Substitutions in a minibinder against a RING-type E3 ubiquitin transferase

The target was a RING-type E3 ubiquitin transferase from rosids, possibly a single domain of it.

Target sequence: MANATPPGSSLGLDPNAINNLPIILHTKGEETECCICLGVFEDEEMVKVLPQCNHIYHSQCVDKWLGSQSSCPLCRACLNPFTSPLL

Starting binder: QNNLSSASRKSRRLFLRLEKMMEALKQYIRENGYSISSDMSESSIDILVEIQRKVFPEEASEEFLKTRKEKIRRNAPVMADLIKMAIAEQ

Predicted complex (target, then binder):
Amino acid sequence: MANATPPGSSLGLDPNAINNLPIILHTKGEETECCICLGVFEDEEMVKVLPQCNHIYHSQCVDKWLGSQSSCPLCRACLNPFTSPLL
Amino acid sequence: QNNLSSASRKSRRLFLRLEKMMEALKQYIRENGYSISSDMSESSIDILVEIQRKVFPEEASEEFLKTRKEKIRRNAPVMADLIKMAIAEQ
Repeated sequence: MANATPPGSSLGLDPNAINNLPIILHTKGEETECCICLGVFEDEEMVKVLPQCNHIYHSQCVDKWLGSQSSCPLCRACLNPFTSPLL
Repeated sequence: QNNLSSASRKSRRLFLRLEKMMEALKQYIRENGYSISSDMSESSIDILVEIQRKVFPEEASEEFLKTRKEKIRRNAPVMADLIKMAIAEQ
């Protein structure tokens, strides 16, 4: 865990990487709530799907999260294509 | 008094749910200092439940509150990071 984020640098994804994450409109799914805001997913809400783990969140919620964190809130899988290298 | 028509459509979407929670959490920290922490103690969990009750009064039924506390506990690492983010944004 100590090697997941480099010290002294921004911990989140850059805005272009965040904007490129896949977005879907929620209609029906396996998850009913966003774990970041604890609110339900309404039909036709924009939800963002994190690619390695397929966890979903409201797009705005995970965008704020990813501005300062580079990992999935639930499983902590790293979304940065270059995970922190071991030094 | 009939409230069915309005000059603009009411938005029922809560895109800003997280921002409302974070604003209320930051206000709580400003007013009360360090009575909430990212250690997710029982008192910090109770504070998060109170914030949810105040910010979302339509979700303040006894069934919602019971379920909400369980969800906060289940998502404790996420909630702890939100508290850290709120402290950092002071």

All structures and changes in binding described here came from computation, and none from experiment.

The first mutant added p.Arg17Val and p.Lys71His to the starting binder, the initial reference, and was a far poorer predicted binder. Arg17 had hydrogen-bonded to the backbone of target Cys37, and Lys71 had formed a salt bridge with target Glu33. Valine cannot make that hydrogen bond and histidine is mostly uncharged, but no reliable pose emerged to show which mattered.

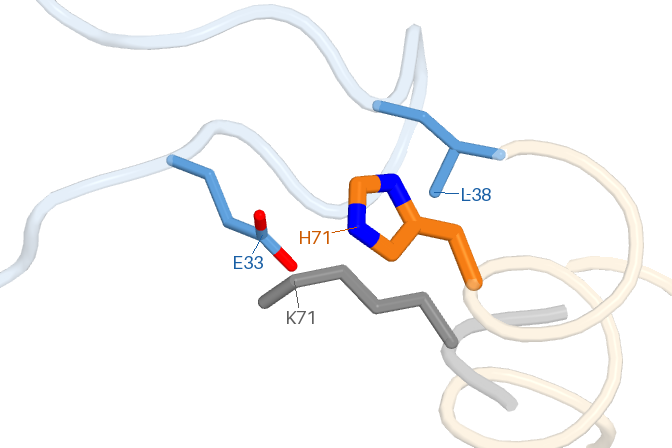
Binder p.Lys71His near target Glu33 and Leu38, with the old side chain gray, the new one orange and target residues blue. Only one of the repeated predictions is pictured each time, with dashes for its possible hydrogen bonds; the text counts only contacts that most of the models share.

With p.Leu18Asn and p.Met79Val, binding became less likely, by the model. Leu18, on helix 1, had rested against target Ile36, Cys61 and Lys64, and Met79, on helix 3, against target Leu38. Neither the polar asparagine nor the shorter valine held a steady contact, and the binder shifted, suggesting that nonpolar packing had helped position it.

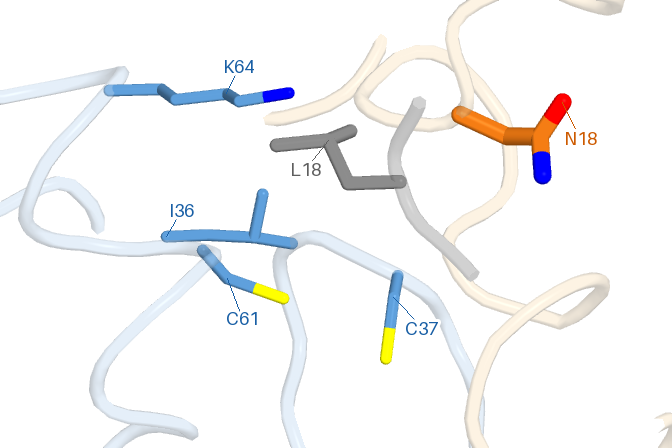
Binder p.Leu18Asn with target Ile36, Cys37, Cys61 and Lys64.

Pairing p.Leu18Arg with p.Leu82Gly gave a much poorer predicted binder, which could not be placed with confidence. Both leucines had touched target Ile36, and Leu82 also met target Trp65. A charge at one site and a missing side chain at the other probably disrupted this hydrophobic patch.

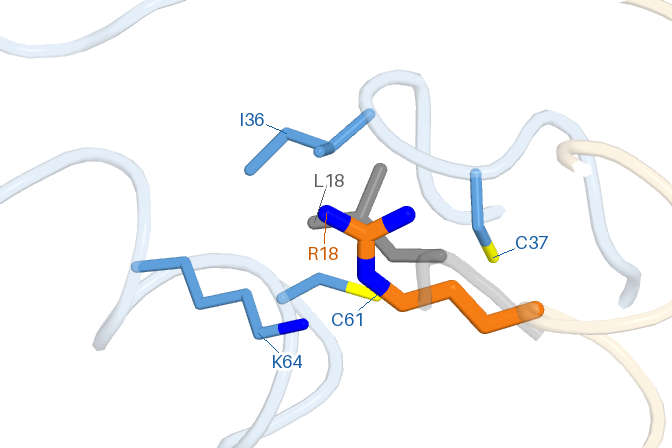
Binder p.Leu18Arg with target Ile36, Cys37, Cys61 and Lys64.

The mutant carrying p.Lys71Arg, p.Pro77Arg and p.Met79Ile was far less likely to bind, by the model. Lys71 had paired with target Glu33 and Met79 had lain against target Leu38, while Pro77 had no steady partner. Branched isoleucine may have fitted less well than flexible methionine, but without a dependable pose the cause stayed open.

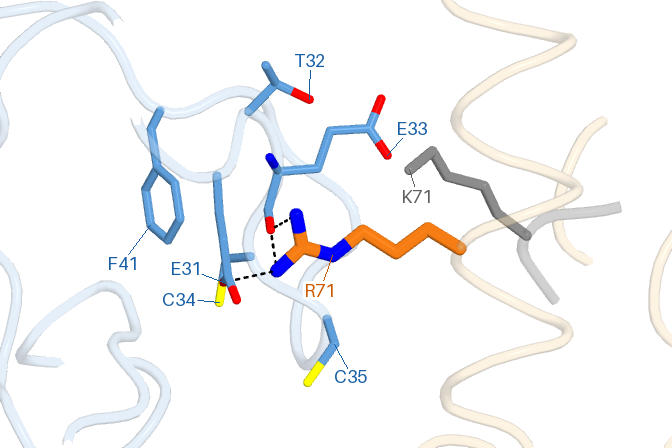
Binder p.Lys71Arg with target residues including Glu33, Cys35 and Phe41.

Combining p.Arg17Asn, p.Lys71Arg and p.Asn75His left predicted binding about level, and the reference stood. Asn17 lost the arginine's contacts with target Cys37 and Gly39, while Arg71 kept the salt bridge. Where Asn75 had only grazed the target, His75 hydrogen-bonded to its Glu33 and settled against its Cys35 and Leu38. Gains and losses may have cancelled.

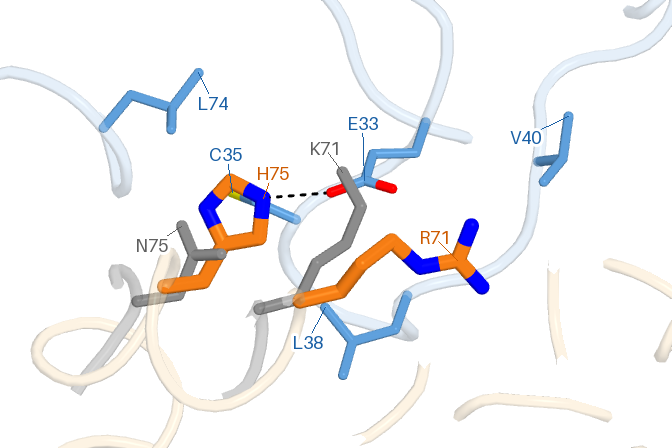
Binder p.Asn75His and p.Lys71Arg with target Glu33, Cys35 and Leu38.

Next came p.Leu14Asp, p.Ser38Asp and p.Asn75His, which made a better predicted binder and the new reference. His75 again engaged target Glu33, Cys35 and Leu38, its ring offering both a hydrogen bond and a packing surface. Leu14 had brushed target Glu45; Asp14 reached target Cys37 and His58, although it lay near the like charge of Glu45. Binder Asp38, in a loop, made no steady contact. Elsewhere, binder Ala7 met target Glu45 and binder Lys10 met target Val40 and Glu42, while binder Arg17 lost its contacts. No single substitution could take the credit.

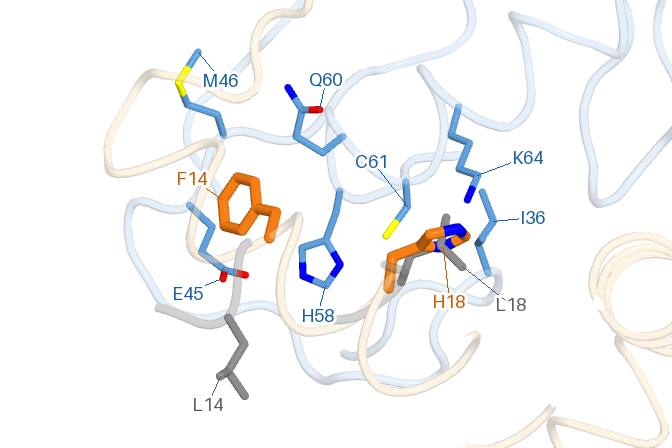
Binder p.Leu18His and p.Leu14Phe with target Ile36, His58, Cys61 and Lys64.

Just before that mutant, while the starting binder was still the reference, p.Leu14Phe, p.Leu16Tyr and p.Leu18His had produced a far poorer predicted binder with no trustworthy pose. Of these leucines, only Leu18 had been well seated on the target, so a polar ring there was a plausible cause.

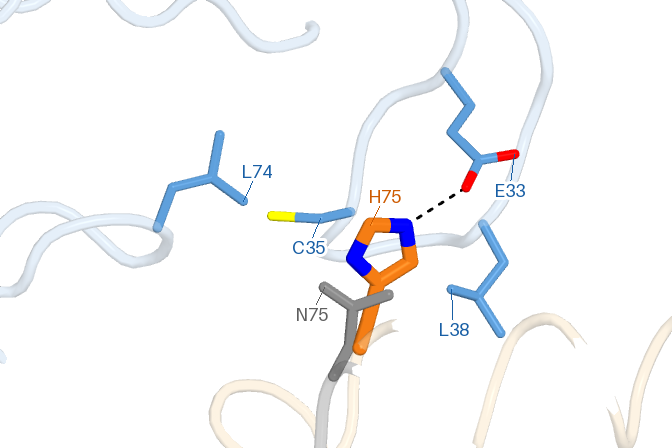
Binder p.Asn75His with target Glu33, Cys35, Leu38 and Leu74.

Against the new reference, p.Glu19His, p.Lys71Leu and p.Met85Leu lowered the modelled likelihood of binding. The salt bridges from Glu19 to target Lys64 and from Lys71 to target Glu33 disappeared, as did the lysine's hydrogen bond to the backbone of target Leu38. Leu71 still packed there but had no amino group to offer. Leu85 also lacked the methionine's contact with target Trp65.

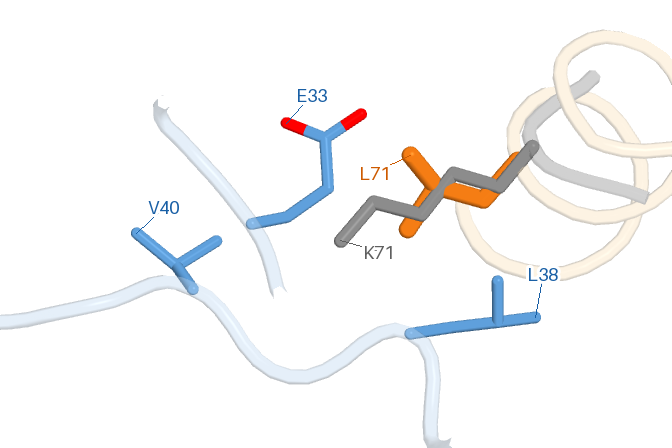
Binder p.Lys71Leu with target Glu33, Leu38 and Val40.

The substitutions p.Phe15Thr and p.Met85Ser made a much poorer predicted binder. Phe15 had spanned target Gln60, Cys61 and Lys64, whereas threonine reached only Gln60, to which it hydrogen-bonded. Ser85 lost the packing against target Trp65 and Gln69. The new hydrogen bond apparently could not replace the large nonpolar side chains.

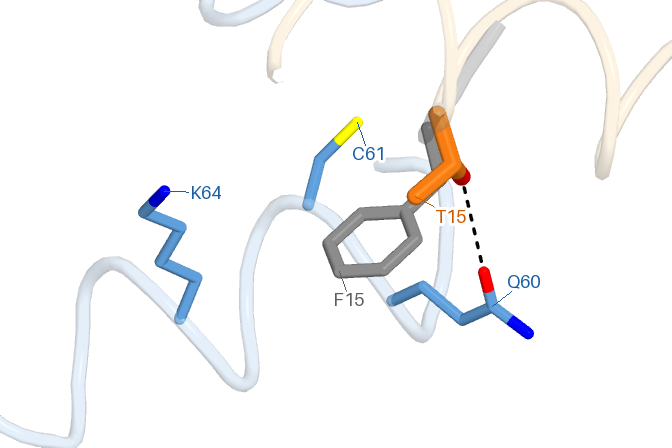
Binder p.Phe15Thr with target Gln60, Cys61 and Lys64.

A mutant with p.Arg68Leu, p.Lys71Arg and p.Pro77Arg was less likely to bind, by the model. Leu68 gave up a hydrogen bond to the backbone of target Cys37 and scarcely reached target Leu38. Position 77 lost its backbone hydrogen bond to target Arg76. Since Arg71 preserved the lysine's interactions, the other two substitutions were the likelier causes.

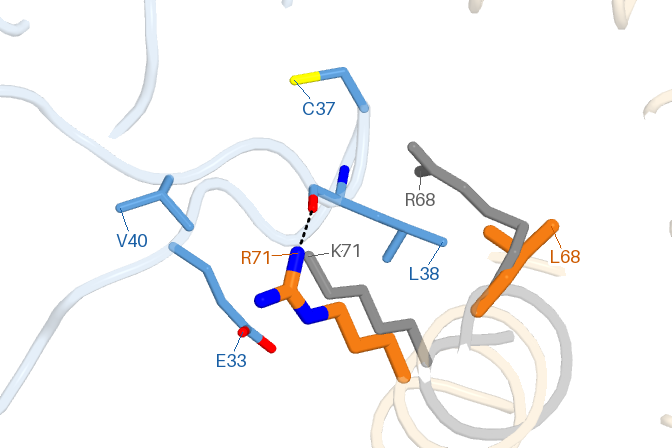
Binder p.Lys71Arg and p.Arg68Leu with target Glu33, Cys37, Leu38 and Val40.

After p.Arg12Asn and p.Asp14Gln, predicted binding was essentially unchanged, and neither was kept. Asn12 hydrogen-bonded to target Gln60, which the arginine had only skimmed. Gln14 stayed against target His58 and removed the like charge near target Glu45, but no longer touched target Cys37. Binder Ala7 and Ser11 gained contacts with target Met46 as binder Lys10 lost its own, seemingly an even trade.

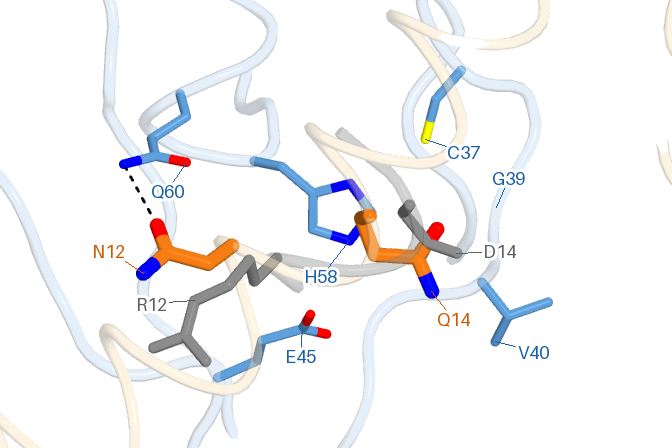
Binder p.Asp14Gln and p.Arg12Asn with target Cys37, Glu45, His58 and Gln60.

Introducing p.Ser5Leu and p.Glu19Met yielded a better predicted binder, which became the reference. Position 5 had no steady target contact before or after. Met19 packed against target Lys64 in place of the glutamate's salt bridge, and binder Glu89 took up that pairing. Lysine has a nonpolar stalk and a charged tip, so this arrangement may have suited both parts. Binder Asn3 also gained a hydrogen bond to target Glu44, and the contributions could not be separated.

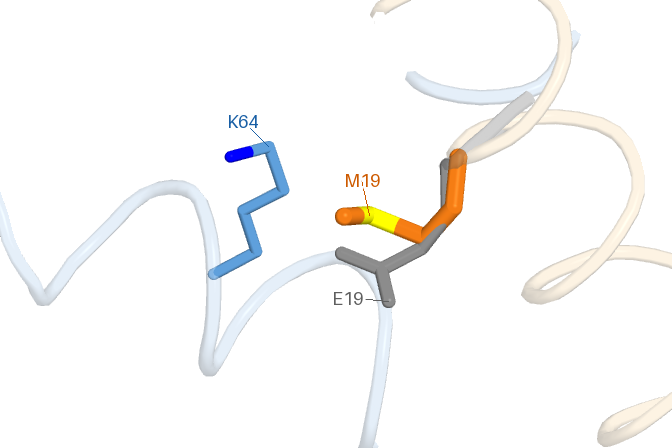
Binder p.Glu19Met with target Lys64.

Together, p.Ala7Leu, p.Ala88Gly and p.Glu89Leu made binding less likely, by the model. Ala7 had sat against target Glu45, but the bulkier leucine met target Gln60 instead, and binder Asn3 left target Glu44. Leu89 could not keep the salt bridge to target Lys64. Position 88 had no steady contact either way, though glycine may have loosened the helix.

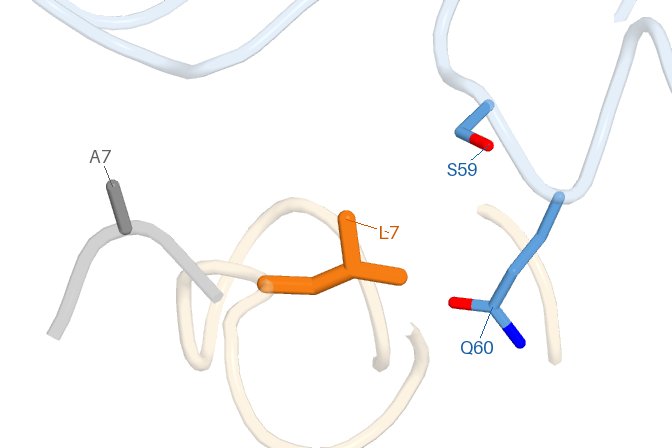
Binder p.Ala7Leu with target Ser59 and Gln60, the old binder overlaid on the new pose.

The pair p.Lys71Ile and p.Leu82Met gave a poorer predicted binder. Ile71 still touched target Leu38 but lost the hydrogen bond to its backbone and the salt bridge to target Glu33. Met82 retained the leucine's partners, target Ile36 and Trp65, which pointed to position 71 as the more probable cause.

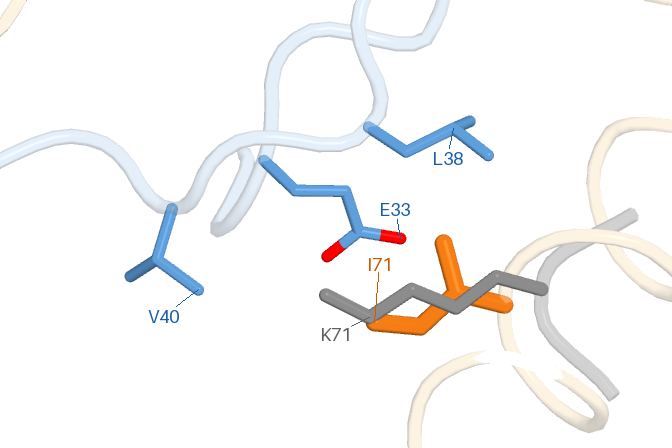
Binder p.Lys71Ile with target Glu33, Leu38 and Val40.

When p.Ala7Leu came with p.Leu82Ala, the mutant was far less likely to bind, by the model. Leu7 again lost target Glu45 and only brushed target Ser59 and Gln60. Ala82 no longer reached target Ile36 and hardly met target Trp65. As with glycine earlier, a small residue here probably left the hydrophobic patch underfilled, although neither was tested alone.

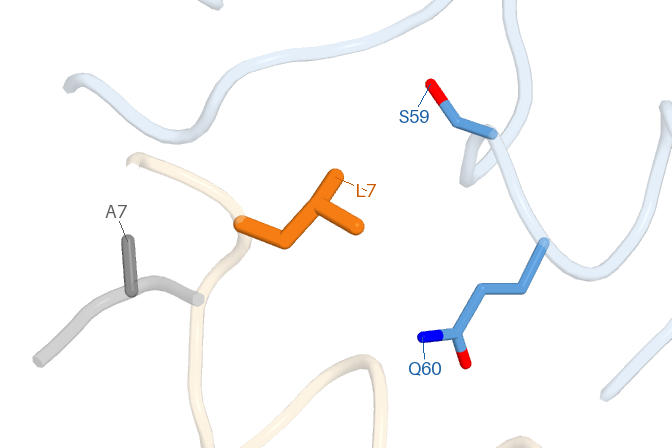
Binder p.Ala7Leu near target Ser59 and Gln60, with the old binder superposed on the new pose.

The mutant bearing p.Lys69Arg and p.Pro77Arg was a comparable predicted binder and was not adopted. Position 69 had no steady target contact with either side chain. Arg77 lost the backbone hydrogen bond to target Arg76 and brought a like charge near it, while binder Asn3 and Ala7 lost contacts too. These losses did not explain the neutral outcome.

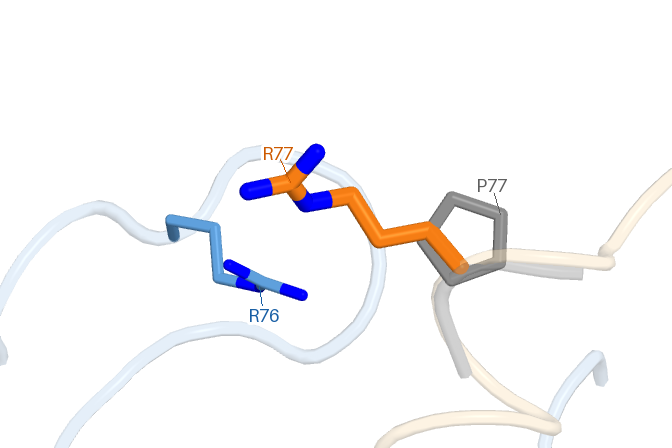
Binder p.Pro77Arg with target Arg76.

With p.Lys10Val, p.Ile72Glu and p.Met85Leu, the design was a poorer predicted binder. Val10 still touched target Glu42 but could not supply the lysine's hydrogen bond to the backbone of target Val40. Position 72 remained at the fringe of target Leu38. Leu85 again lost target Trp65, suggesting that methionine's longer reach mattered.

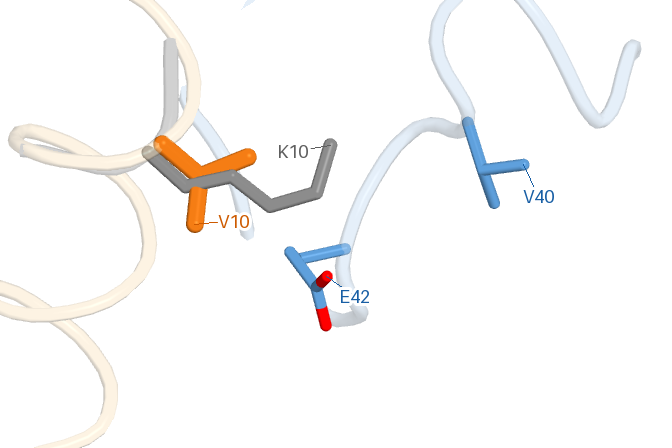
Binder p.Lys10Val with target Val40 and Glu42.

The best design overall carried p.Leu14Asp, p.Ser38Asp and p.Asn75His, followed by p.Ser5Leu and p.Glu19Met. It was a far better predicted binder than the start, with a confidently modelled interface.

Final binder: QNNLLSASRKSRRDFLRLMKMMEALKQYIRENGYSISDDMSESSIDILVEIQRKVFPEEASEEFLKTRKEKIRRHAPVMADLIKMAIAEQ

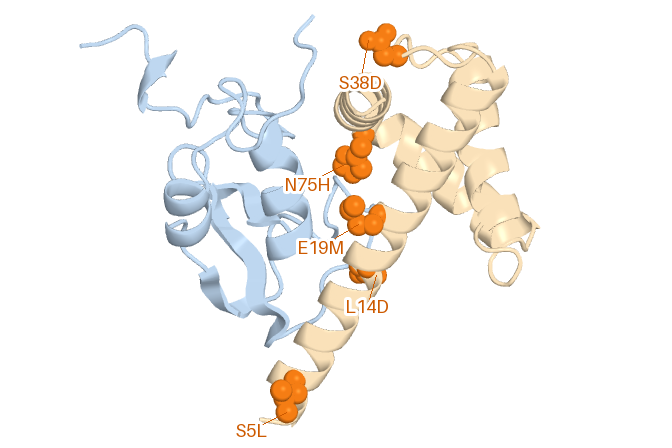
The final complex, with the target pale blue, the binder pale orange and side chains that differ from the start as orange spheres.

The predictions favored large nonpolar side chains over target Ile36, Cys61, Lys64 and Trp65, supplied by binder Phe15, Leu18 and Met19 on helix 1 and Leu82 and Met85 on helix 3, with binder Met79 against target Leu38. Around these, they favored a positive residue at binder position 71 and histidine at 75 facing target Glu33, and binder Glu89 paired with target Lys64. Long hydrogen-bond donors at binder positions 10 and 68 reached the target's backbone, and either aspartate or glutamine served at 14.

The changes to avoid, judging from predictions in which substitutions always came together, were polar or charged residues at binder position 18, smaller ones at 15, 82 or 85, branched ones at 79 or 85, nonpolar ones at 71, and leucine at 7.